The starting design was an antibody Fv for which modelling found no confident pose on its target, a transcriptional regulator from Xanthomonas. All structures and binding effects described here were computed rather than measured, and they may be mistaken.

Target: MSLGARLKAERKRLRLTQIEMAEACGISRWAQLYFEKDINVPGGAYLLAAYAAGVDVMYVLLGQPSKIEPAALRLLTAFDRAPASTRESVLSLLGVAQQDGSR

Starting design: VH: EVQLVESGGGLVQPGGSLRLSCAASGYTSTVNAINWVRQAPGKGLEWVGDILIRSSSINYNQNFKDRFTISRDKSKNTAYLQMNSLRAEDTAVYYCARVKIIIRRRRLYYYWGQGTLVTVSS VL: DIQMTQSPSSLSASVGDRVTITCRASESVTTDGYSRLNWFQQKPGKAPKLLIYSGSTLQSGVPSRFSGSGSGTDFTLTISSLQPEDFATYYCHQYGDDSQAFGQGTKVEIK

Backbone model:
Amino acid sequence: MSLGARLKAERKRLRLTQIEMAEACGISRWAQLYFEKDINVPGGAYLLAAYAAGVDVMYVLLGQPSKIEPAALRLLTAFDRAPASTRESVLSLLGVAQQDGSR
Amino acid sequence: EVQLVESGGGLVQPGGSLRLSCAASGYTSTVNAINWVRQAPGKGLEWVGDILIRSSSINYNQNFKDRFTISRDKSKNTAYLQMNSLRAEDTAVYYCARVKIIIRRRRLYYYWGQGTLVTVSS
Amino acid sequence: DIQMTQSPSSLSASVGDRVTITCRASESVTTDGYSRLNWFQQKPGKAPKLLIYSGSTLQSGVPSRFSGSGSGTDFTLTISSLQPEDFATYYCHQYGDDSQAFGQGTKVEIK
């Protein structure tokens, strides 16, 4: 997913229209549209305002959610320590192909 | 609790002009808008337009965009509805309504004024 | 602009009755499962009061006998057991990027 697509996804998670998101960030609706369509790249002032409104800016910028639940962290830790055969078995059980999922 | 007070209503002749005011205070949420809504005697609610507080974006019901102008004075925390070329069918109670959205709590609030009567009559 | 049509225009019911009011939009007001549709109650001489927002979310302080349902173009307000204080006019309302609109209203009278 692109930066603009992740930004749109976060706006929808917050249940905001483009106008309401633009209001929350102090910009025009058209500036918000252009960010979501990857026409323009948002600057730092926008990102700080988006963060204050509840956007996960780490996810928007990098594709990586900023929060990991404790249960998910325990699972990842156990998976990382497991033998390779165990990791492959877990990925198969979850339906995750080993294409990119050697990890 | 925030109080909204409309003022500026009254009797005006057809073709005349009138400016309504809506004084408000305390807009600390992340999304705020001032709406104008009217109600003719015995009739339903009709949205006139809004102004968003931070962006200053203004939206109109297309039926009014040629004759009505929404604005605000940031220093006085006051929104205005300028009505020109008034007609008999513009006779109504005019409300302002503040909309607040608290995004993190997923809460939406409306705060309405008491309304101000505009009468357009020969 | 999106047109909103309510049905019925008026109704009479007894205390304790289940009341259903419908609202139809000329275009969908739902995007990715989120409906931009409100329900307001208005008593004579008073400003409107928000009952339901986002199609089905009950406003704080509103009795649980009120509920909203629907998606897309068709929405319903239900009062499960009508009370004397529910005598009022009810409006649906849509809001989106371009404009807002109210339905024409439904007057609820108590027999």
């Amino acid at each position: 997913m692109s930066l603009g697509a992740r930004l749109k996804a976060e706006r929808k998670r917050l249940r905001l229209t483009q106008i309401e998101m633009a209001e929350a960030c102090g910009i025009s609706r058209w500036a918000q549209l252009y960010f979501e369509k990857d026409i323009n790249v948002p600057g730092g002032a926008y990102l700080l305002a988006a963060y204050a409104a509840g956007v996960d800016v780490m996810y928007v910028l990098l594709g990586q959610p900023s929060k990991i639940e404790p249960a998910a962290l325990r699972l990842l830790t156990a998976f990382d320590r497991a033998p390779a055969s165990t990791r492959e078995s877990v990925l198969s059980l979850l339906g995750v192909a080993q294409q990119d999922g050697s990890r | 609790e925030v109080q909204l007070v409309e003022s500026g209503g009254g009797l005006v002749q057809p073709g005349g002009s009138l400016r309504l005011s809506c004084a408000a205070s305390g807009y600390t949420s992340t999304v705020n808008a001032i709406n104008w809504v009217r109600q003719a005697p015995g009739k339903g609610l009709e949205w006139v337009g809004d102004i968003l507080i931070r962006s200053s974006s203004i939206n109109y019901n297309q039926n009014f965009k040629d004759r009505f102008t929404i604005s605000r004075d940031k220093s006085k925390n006051t929104a205005y509805l300028q009505m020109n070329s008034l007609r008999a069918e513009d006779t109504a109670v005019y409300y302002c309504a503040r909309v607040k959205i608290i995004i993190r709590r997923r809460r939406l609030y409306y705060y309405w004024g008491q309304g101000t009567l505009v009468t357009v009559s020969s | 602009d999106i047109q909103m049509t309510q049905s019925p225009s008026s109704l009479s019911a007894s205390v304790g009755d289940r009341v259903t009011i419908t609202c139809r939009a000329s275009e969908s007001v739902t995007t990715d499962g989120y409906s931009r549709l409100n329900w307001f109650q208005q008593k004579p001489g008073k400003a409107p009061k928000l009952l339901i927002y986002s199609g089905s979310t009950l406003q704080s302080g509103v009795p649980s006998r009120f509920s909203g349902s629907g998606s897309g173009t068709d929405f319903t307000l239900t009062i499960s057991s009508l009370q004397p204080e529910d005598f009022a006019t009810y409006y649906c309302h849509q809001y989106g990027d371009d404009s807002q609109a109210f339905g024409q209203g439904t007057k609820v009278e108590i027999k």

The prefixes H: and L: mark the binder's heavy and light chains, numbered sequentially rather than by an antibody scheme; target residues have no prefix. Each mutant was made from, and compared with, the incumbent, the best design up to that point.

## Mutant 1: H:L52A

With H:L52A applied, binding to the target was presumably reduced. The mutation cut a CDR-H2 leucine back to a methyl group. Neither design settled into a reliable pose, so no contact could explain the difference, and the starting design was retained.

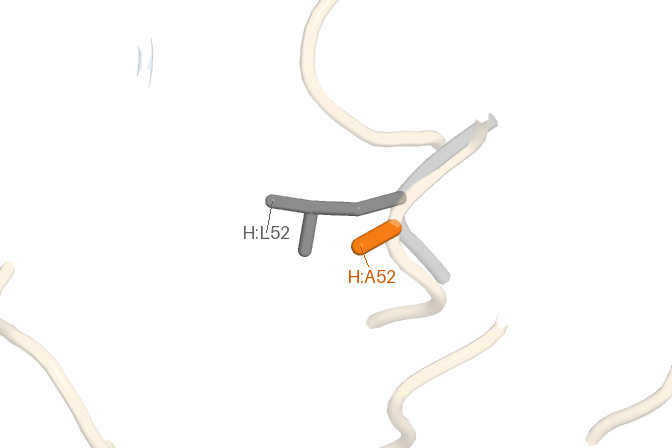
H:L52A with the old binder laid onto the new pose, the old side chain gray and the new orange; target residues, blue in these close-ups, are too distant to appear. Throughout, dashed lines are the polar contacts of just the one model drawn; only those that persist from model to model count as bonds in the text.

## Mutant 2: H:V31F

Carrying H:V31F, the modelled complex appeared less stable than the incumbent's. An aromatic ring in place of this CDR-H1 valine left the binder's position unresolved, and the mutation was dropped.

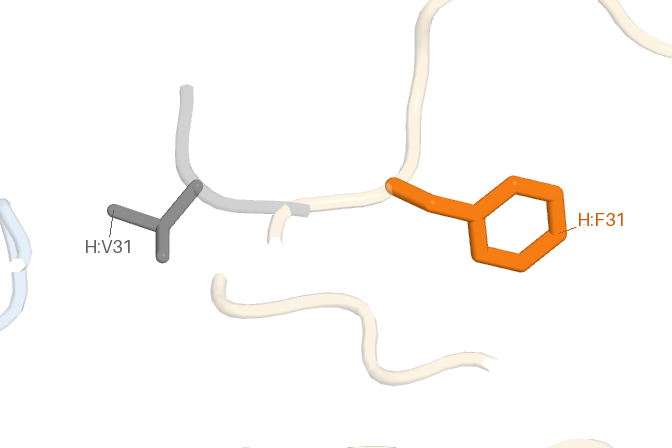
H:V31F, with the old binder laid onto the new pose and no target residue close enough to draw.

## Mutant 3: H:T30K and H:S55N

The affinity of the H:T30K, H:S55N mutant was estimated to be lower than the incumbent's. It added a positive charge to CDR-H1 and an amide to CDR-H2. The pose remained uncertain, and neither mutation could be singled out as the cause.

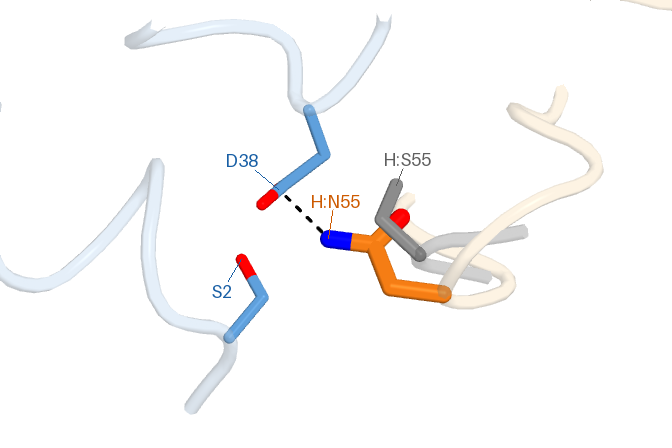
H:S55N with target residues S2 and D38, the old binder laid onto the new pose.

## Mutant 4: H:R104G and L:D97L

Computed binding placed H:R104G with L:D97L below the incumbent. The pair removed a positive charge from CDR-H3 and a negative one from CDR-L3. With no dependable pose to interpret, the decline went unexplained, and the starting design stayed in place.

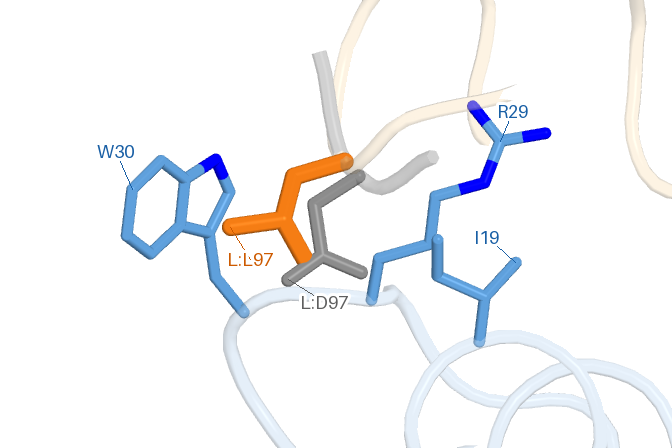
L:D97L with target residues I19, R29 and W30, the old binder laid onto the new pose.

## Mutant 5: H:S57D

In this model, H:S57D appeared to leave the binder better at binding the target. A defined pose emerged, in which the new CDR-H2 aspartate lay against R29 and formed a salt bridge with it. A charge complementary to that arginine, which serine could not supply, plausibly helped to locate the binder. This mutant became the incumbent.

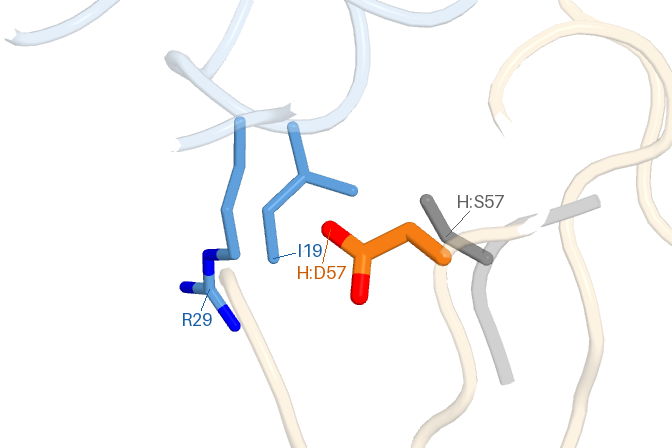
H:S57D with target residues I19 and R29.

## Mutant 6: H:R54K and H:D57S

With H:R54K and H:D57S applied, binding was presumably weakened. H:R54, also in CDR-H2, had rested on E23 and G26, hydrogen-bonding to the A24 backbone and, through its own backbone, to E23. The mutant no longer had a well-defined pose. Reversing the previous mutation may have sufficed for this, so the effect of lysine remained unknown. The pair was rejected.

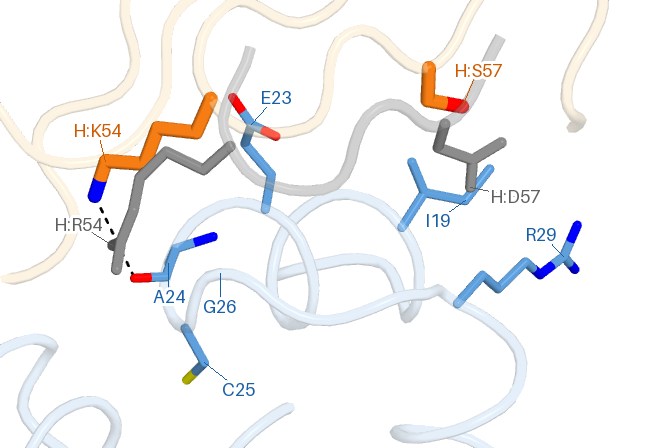
H:R54K and H:D57S with target residues including E23, A24, G26 and R29.

## Mutant 7: H:L108R

Carrying H:L108R, the predicted complex appeared far more stable than the incumbent's. The CDR-H3 leucine had made no lasting contact, whereas arginine formed a salt bridge with E20, on a target helix. This new charge pair probably drove the gain.

The interface also adjusted elsewhere. H:V31 met A24, the H:N32 backbone bonded to E23, and H:D57 reached S28 while giving up its salt bridge to R29. H:R54 left G26, and H:R104 lost a hydrogen bond to the Y51 backbone. The mutation was carried forward.

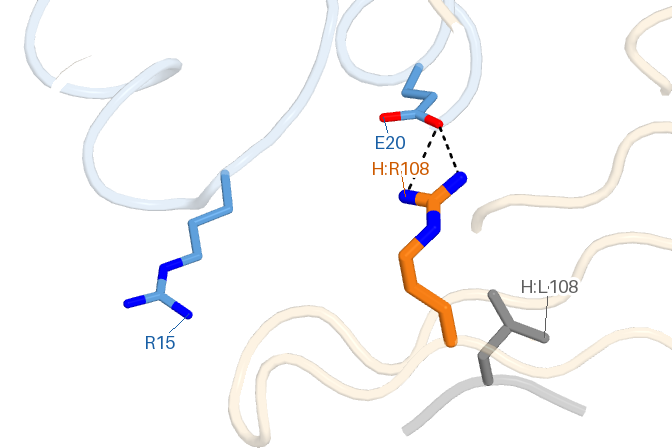
H:L108R with target residues R15 and E20.

## Mutant 8: H:D57W and H:I101R

The affinity of the H:D57W, H:I101R mutant was estimated to be far below the incumbent's. Tryptophan lay on I19 and R29 but lacked the aspartate's contact with S28 and hydrogen bond to the R29 backbone. In CDR-H3, arginine exchanged the isoleucine's packing on L16 and E20 for a salt bridge to E20 and a bond to the R15 backbone.

The pose shifted, making some new contacts but separating H:V31 from A24, H:I103 from A53 and L:T31 from K12. Either larger side chain could have displaced the binder, and both were discarded.

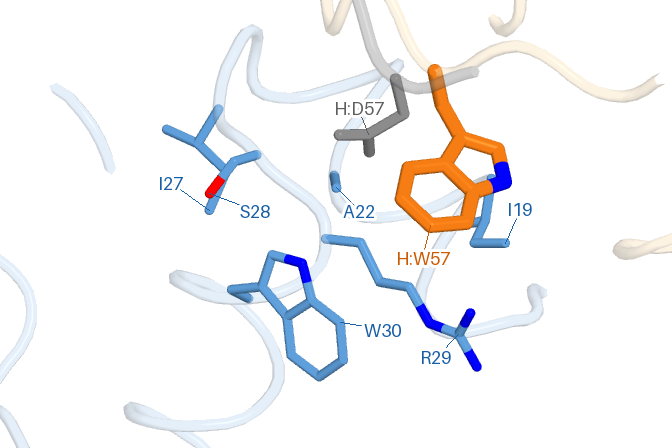
H:D57W with target residues including I19, S28 and R29.

## Mutant 9: L:R36P

Computed binding put L:R36P below the incumbent. Both arginine and proline only grazed T17 from this CDR-L1 position. L:D32 gained contact with K12, but L:Y95 lost its hold on T17. Proline may have altered the local backbone and disturbed nearby side chains; it was not kept.

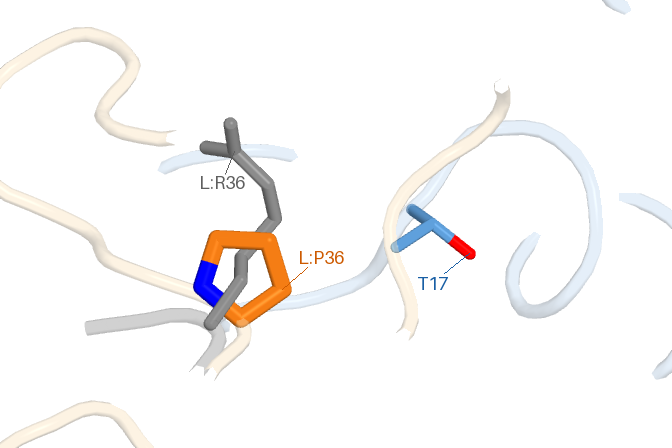
L:R36P with target residue T17.

## Mutant 10: H:I53V and H:I103M

In this model, H:I53V with H:I103M appeared to leave the binder much worse at binding. The backbone of H:I53, in CDR-H2, had bonded to E23, while H:I103, in CDR-H3, had lain against L14, L16 and A53. Although both replacements were hydrophobic, the mutant could not be placed with confidence. Shape therefore seemed to matter at one or both positions, and the isoleucines were retained.

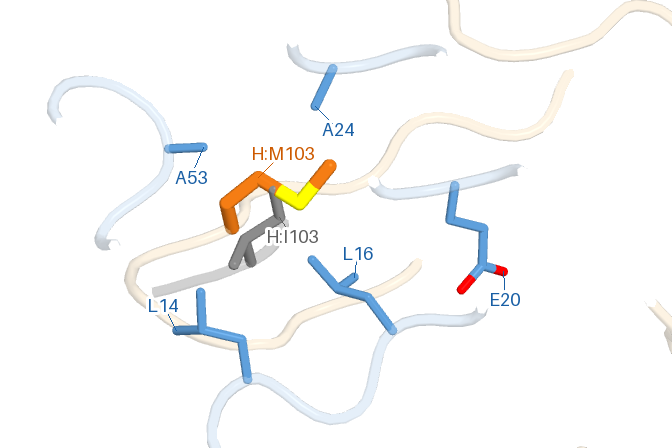
H:I103M with target residues including L14, L16 and A53.

## Mutant 11: H:T30S and H:L52W

With H:T30S and H:L52W applied, binding was presumably enhanced. H:T30 had merely brushed E23 and A24, and serine made no persistent contact. Tryptophan kept the leucine's packing on I19 and E23 and extended it to E20. H:N32, H:R54 and H:S55 gained packing on E23, G26 and A22, respectively, while H:V31 withdrew from E20, E23 and A24.

Broader coverage of the helix by the indole ring was a plausible explanation, consistent with the earlier predicted loss with alanine, although tryptophan was never tested alone. Both mutations entered the incumbent.

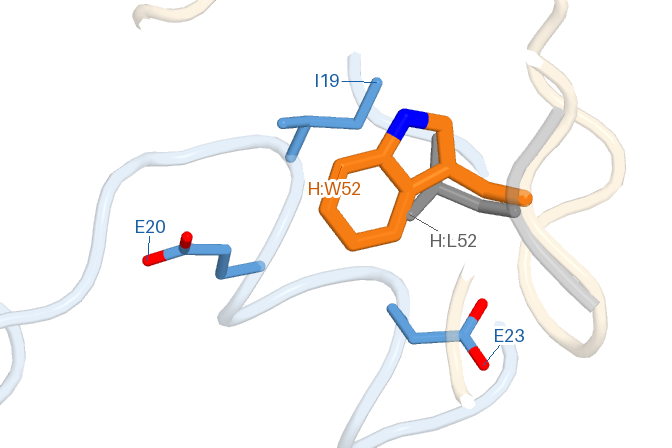
H:L52W with target residues I19, E20 and E23.

## Mutant 12: H:R106Q and L:D97N

Carrying H:R106Q and L:D97N, the modelled complex appeared less stable than the incumbent's. In CDR-H3, glutamine still touched R15 and avoided the arginine's like-charge approach to it, but lost a hydrogen bond to the R13 backbone. L:D97 had contacted Q18 and R29 and bonded to the backbones of Q18 and I19; asparagine sustained none of this.

L:Y95 also left T17, though H:N59 and L:D98 gained contacts with R29. The lost hydrogen bonds may have outweighed any relief of repulsion, but the two mutations could not be separated. Neither was kept.

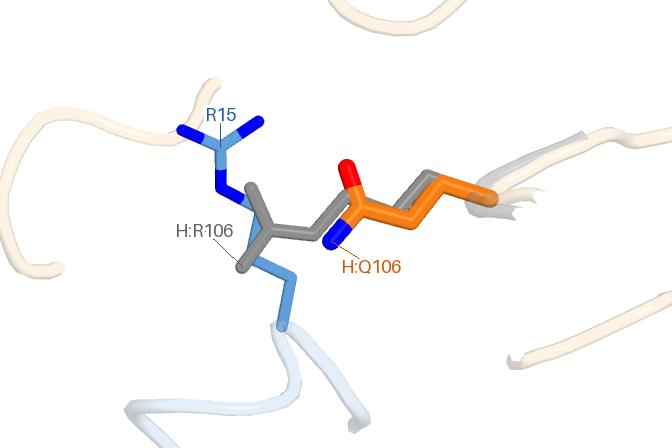
H:R106Q with target residue R15, the old binder laid onto the new pose.

## Mutant 13: H:I103S

The affinity of H:I103S was estimated to be lower than the incumbent's. Serine kept contact with L16 and bonded to the A53 backbone, but did not reach L14. Elsewhere, H:R104 met G54 and L:Y34 bonded to the R15 backbone, while H:D57 left S28 and H:R106 approached the similarly charged R13. The new polar contacts apparently could not replace isoleucine's fit against the two leucines, and the mutation was rejected.

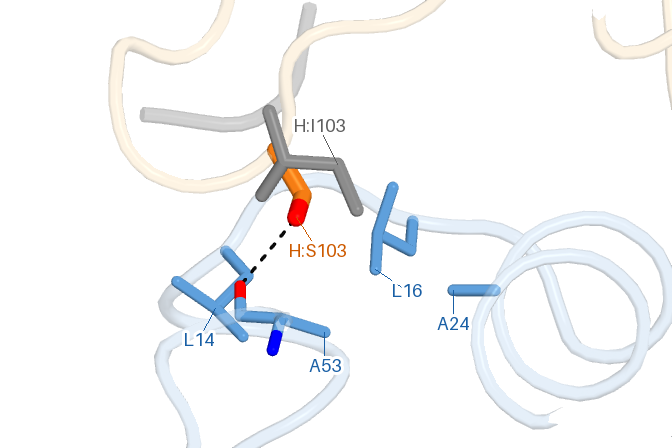
H:I103S with target residues L14, L16, A24 and A53.

## Mutant 14: H:D57E

Computed binding ranked H:D57E below the incumbent. Glutamate preserved the charge, the packing on I19 and R29, and the bond to the R29 backbone. It lost S28, however, while H:S55 gained a hydrogen bond to E23. Considered alongside serine and tryptophan, this suggested that the site suited an acid of aspartate's particular length. H:D57 was retained.

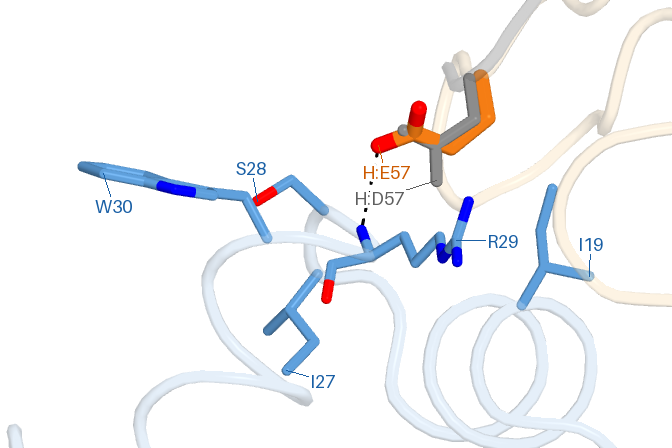
H:D57E with target residues including I19, S28 and R29.

## Mutant 15: H:I103T

In this model, H:I103T appeared to leave the binder worse at binding. Threonine, branched like isoleucine but smaller and polar, touched L16 and A53 and bonded to the A53 backbone. H:N32 and H:R104 gained contacts with E23 and G54, respectively. As with serine, though, L14 and S28 were released and H:R106 drew near R13. Branching alone seemed insufficient without the hydrophobic reach, and isoleucine stayed.

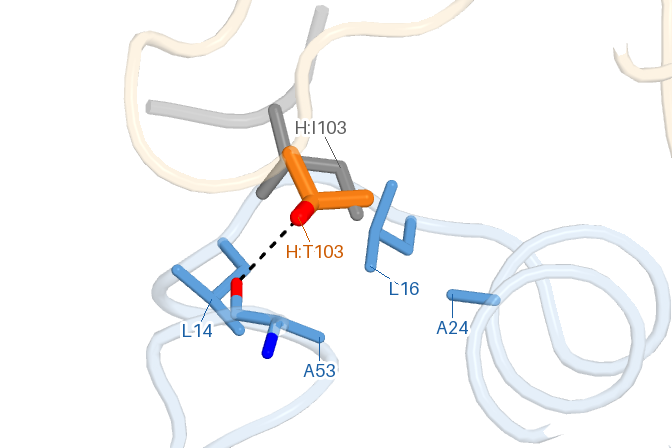
H:I103T with target residues L14, L16, A24 and A53.

## Mutant 16: L:D32E and L:D98E

With L:D32E and L:D98E applied, binding was presumably strengthened. In CDR-L1, L:E32 packed against K12, which the aspartate had scarcely reached. In CDR-L3, L:E98 kept the salt bridge to R29 and added packing against it. The extra methylene probably brought each acid closer to a basic partner, though their individual contributions were not resolved. This mutant became the incumbent.

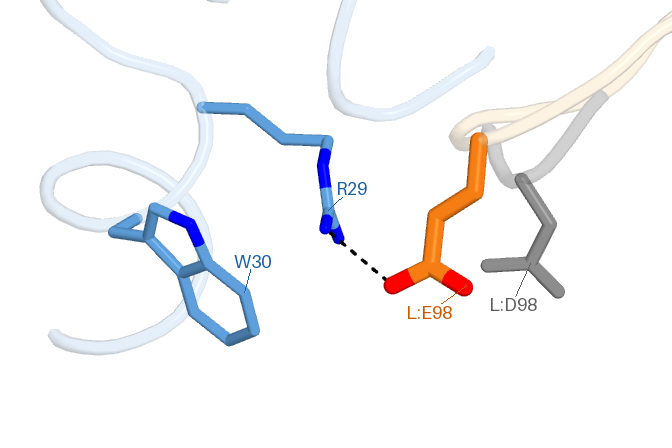
L:D98E with target residues R29 and W30.

## Mutant 17: H:S55D

Carrying H:S55D, the predicted complex appeared far less stable than the incumbent's. Serine had sat against A22, its backbone bonded to E23; with aspartate, no reliable pose remained. A carboxylate so near E23 may have been repelled. Size could also have mattered, since neutral asparagine had been part of an earlier unfavorable pair. Serine was retained.

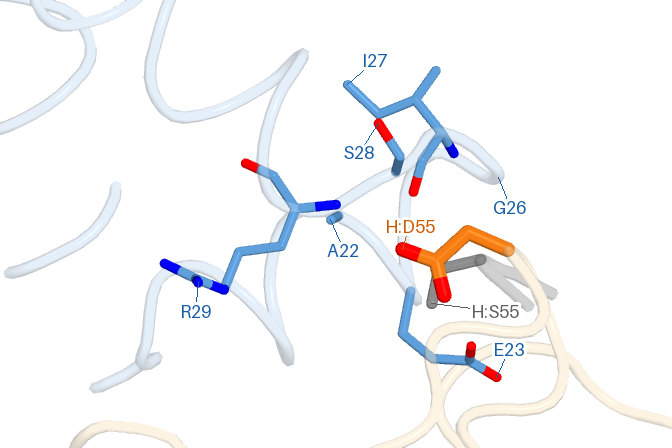
H:S55D laid onto the earlier design's pose, with target residues including A22, E23 and G26.

## Mutant 18: L:G96Q

The affinity of L:G96Q was estimated to be far lower than the incumbent's. The CDR-L3 glycine had only skimmed I19, and glutamine made similarly slight contact with T17. The losses fell on its neighbors: L:Y95 left T17, and L:D97 lost both its packing and its hydrogen bond with Q18. Glycine probably permitted a loop shape that positioned them, and the mutation was rejected.

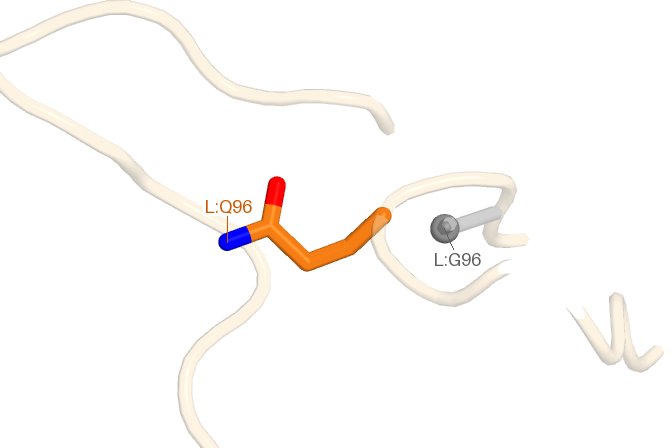
L:G96Q, with no target residue close enough to draw.

## The final design

The best design overall was mutant 16, which carried H:T30S, H:L52W, H:S57D, H:L108R, L:D32E and L:D98E. It had a confidently modelled interface and was predicted to bind far better than the starting design.

Final design: VH: EVQLVESGGGLVQPGGSLRLSCAASGYTSSVNAINWVRQAPGKGLEWVGDIWIRSSDINYNQNFKDRFTISRDKSKNTAYLQMNSLRAEDTAVYYCARVKIIIRRRRRYYYWGQGTLVTVSS VL: DIQMTQSPSSLSASVGDRVTITCRASESVTTEGYSRLNWFQQKPGKAPKLLIYSGSTLQSGVPSRFSGSGSGTDFTLTISSLQPEDFATYYCHQYGDESQAFGQGTKVEIK

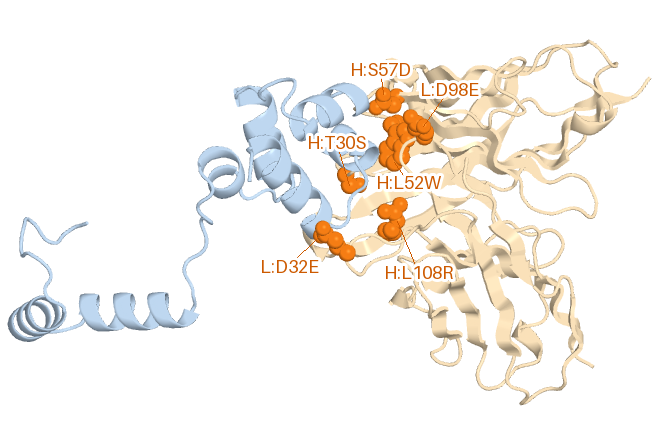
The whole final complex, with the target pale blue, the binder pale orange and the side chains that differ from the start as orange spheres.

## What the predictions favored

The modelled interface centered on the target helix from Q18 to C25 and its flanking loops. The predictions favored a positive charge at H:108 to pair with E20, the largest single gain, and a broad hydrophobic side chain at H:52 across I19, E20 and E23. E23 was held by the backbones of H:N32, H:I53, H:R54 and H:S55, with a small, uncharged residue preferred at H:55.

Around R29 they favored acids of suitable length: aspartate at H:57 and, on the evidence of paired mutations, aspartate at L:97 and glutamate at L:98, with another glutamate at L:32 facing K12. L14 and L16 called for isoleucine at H:103, while glycine at L:96 appeared to support the contacts with T17 and Q18.

The predictions argued against an acid at H:55, small polar residues at H:103, a longer side chain at H:57, proline at L:36 and added bulk at L:96. A new hydrogen bond or salt bridge tended not to help when it came at the cost of existing packing.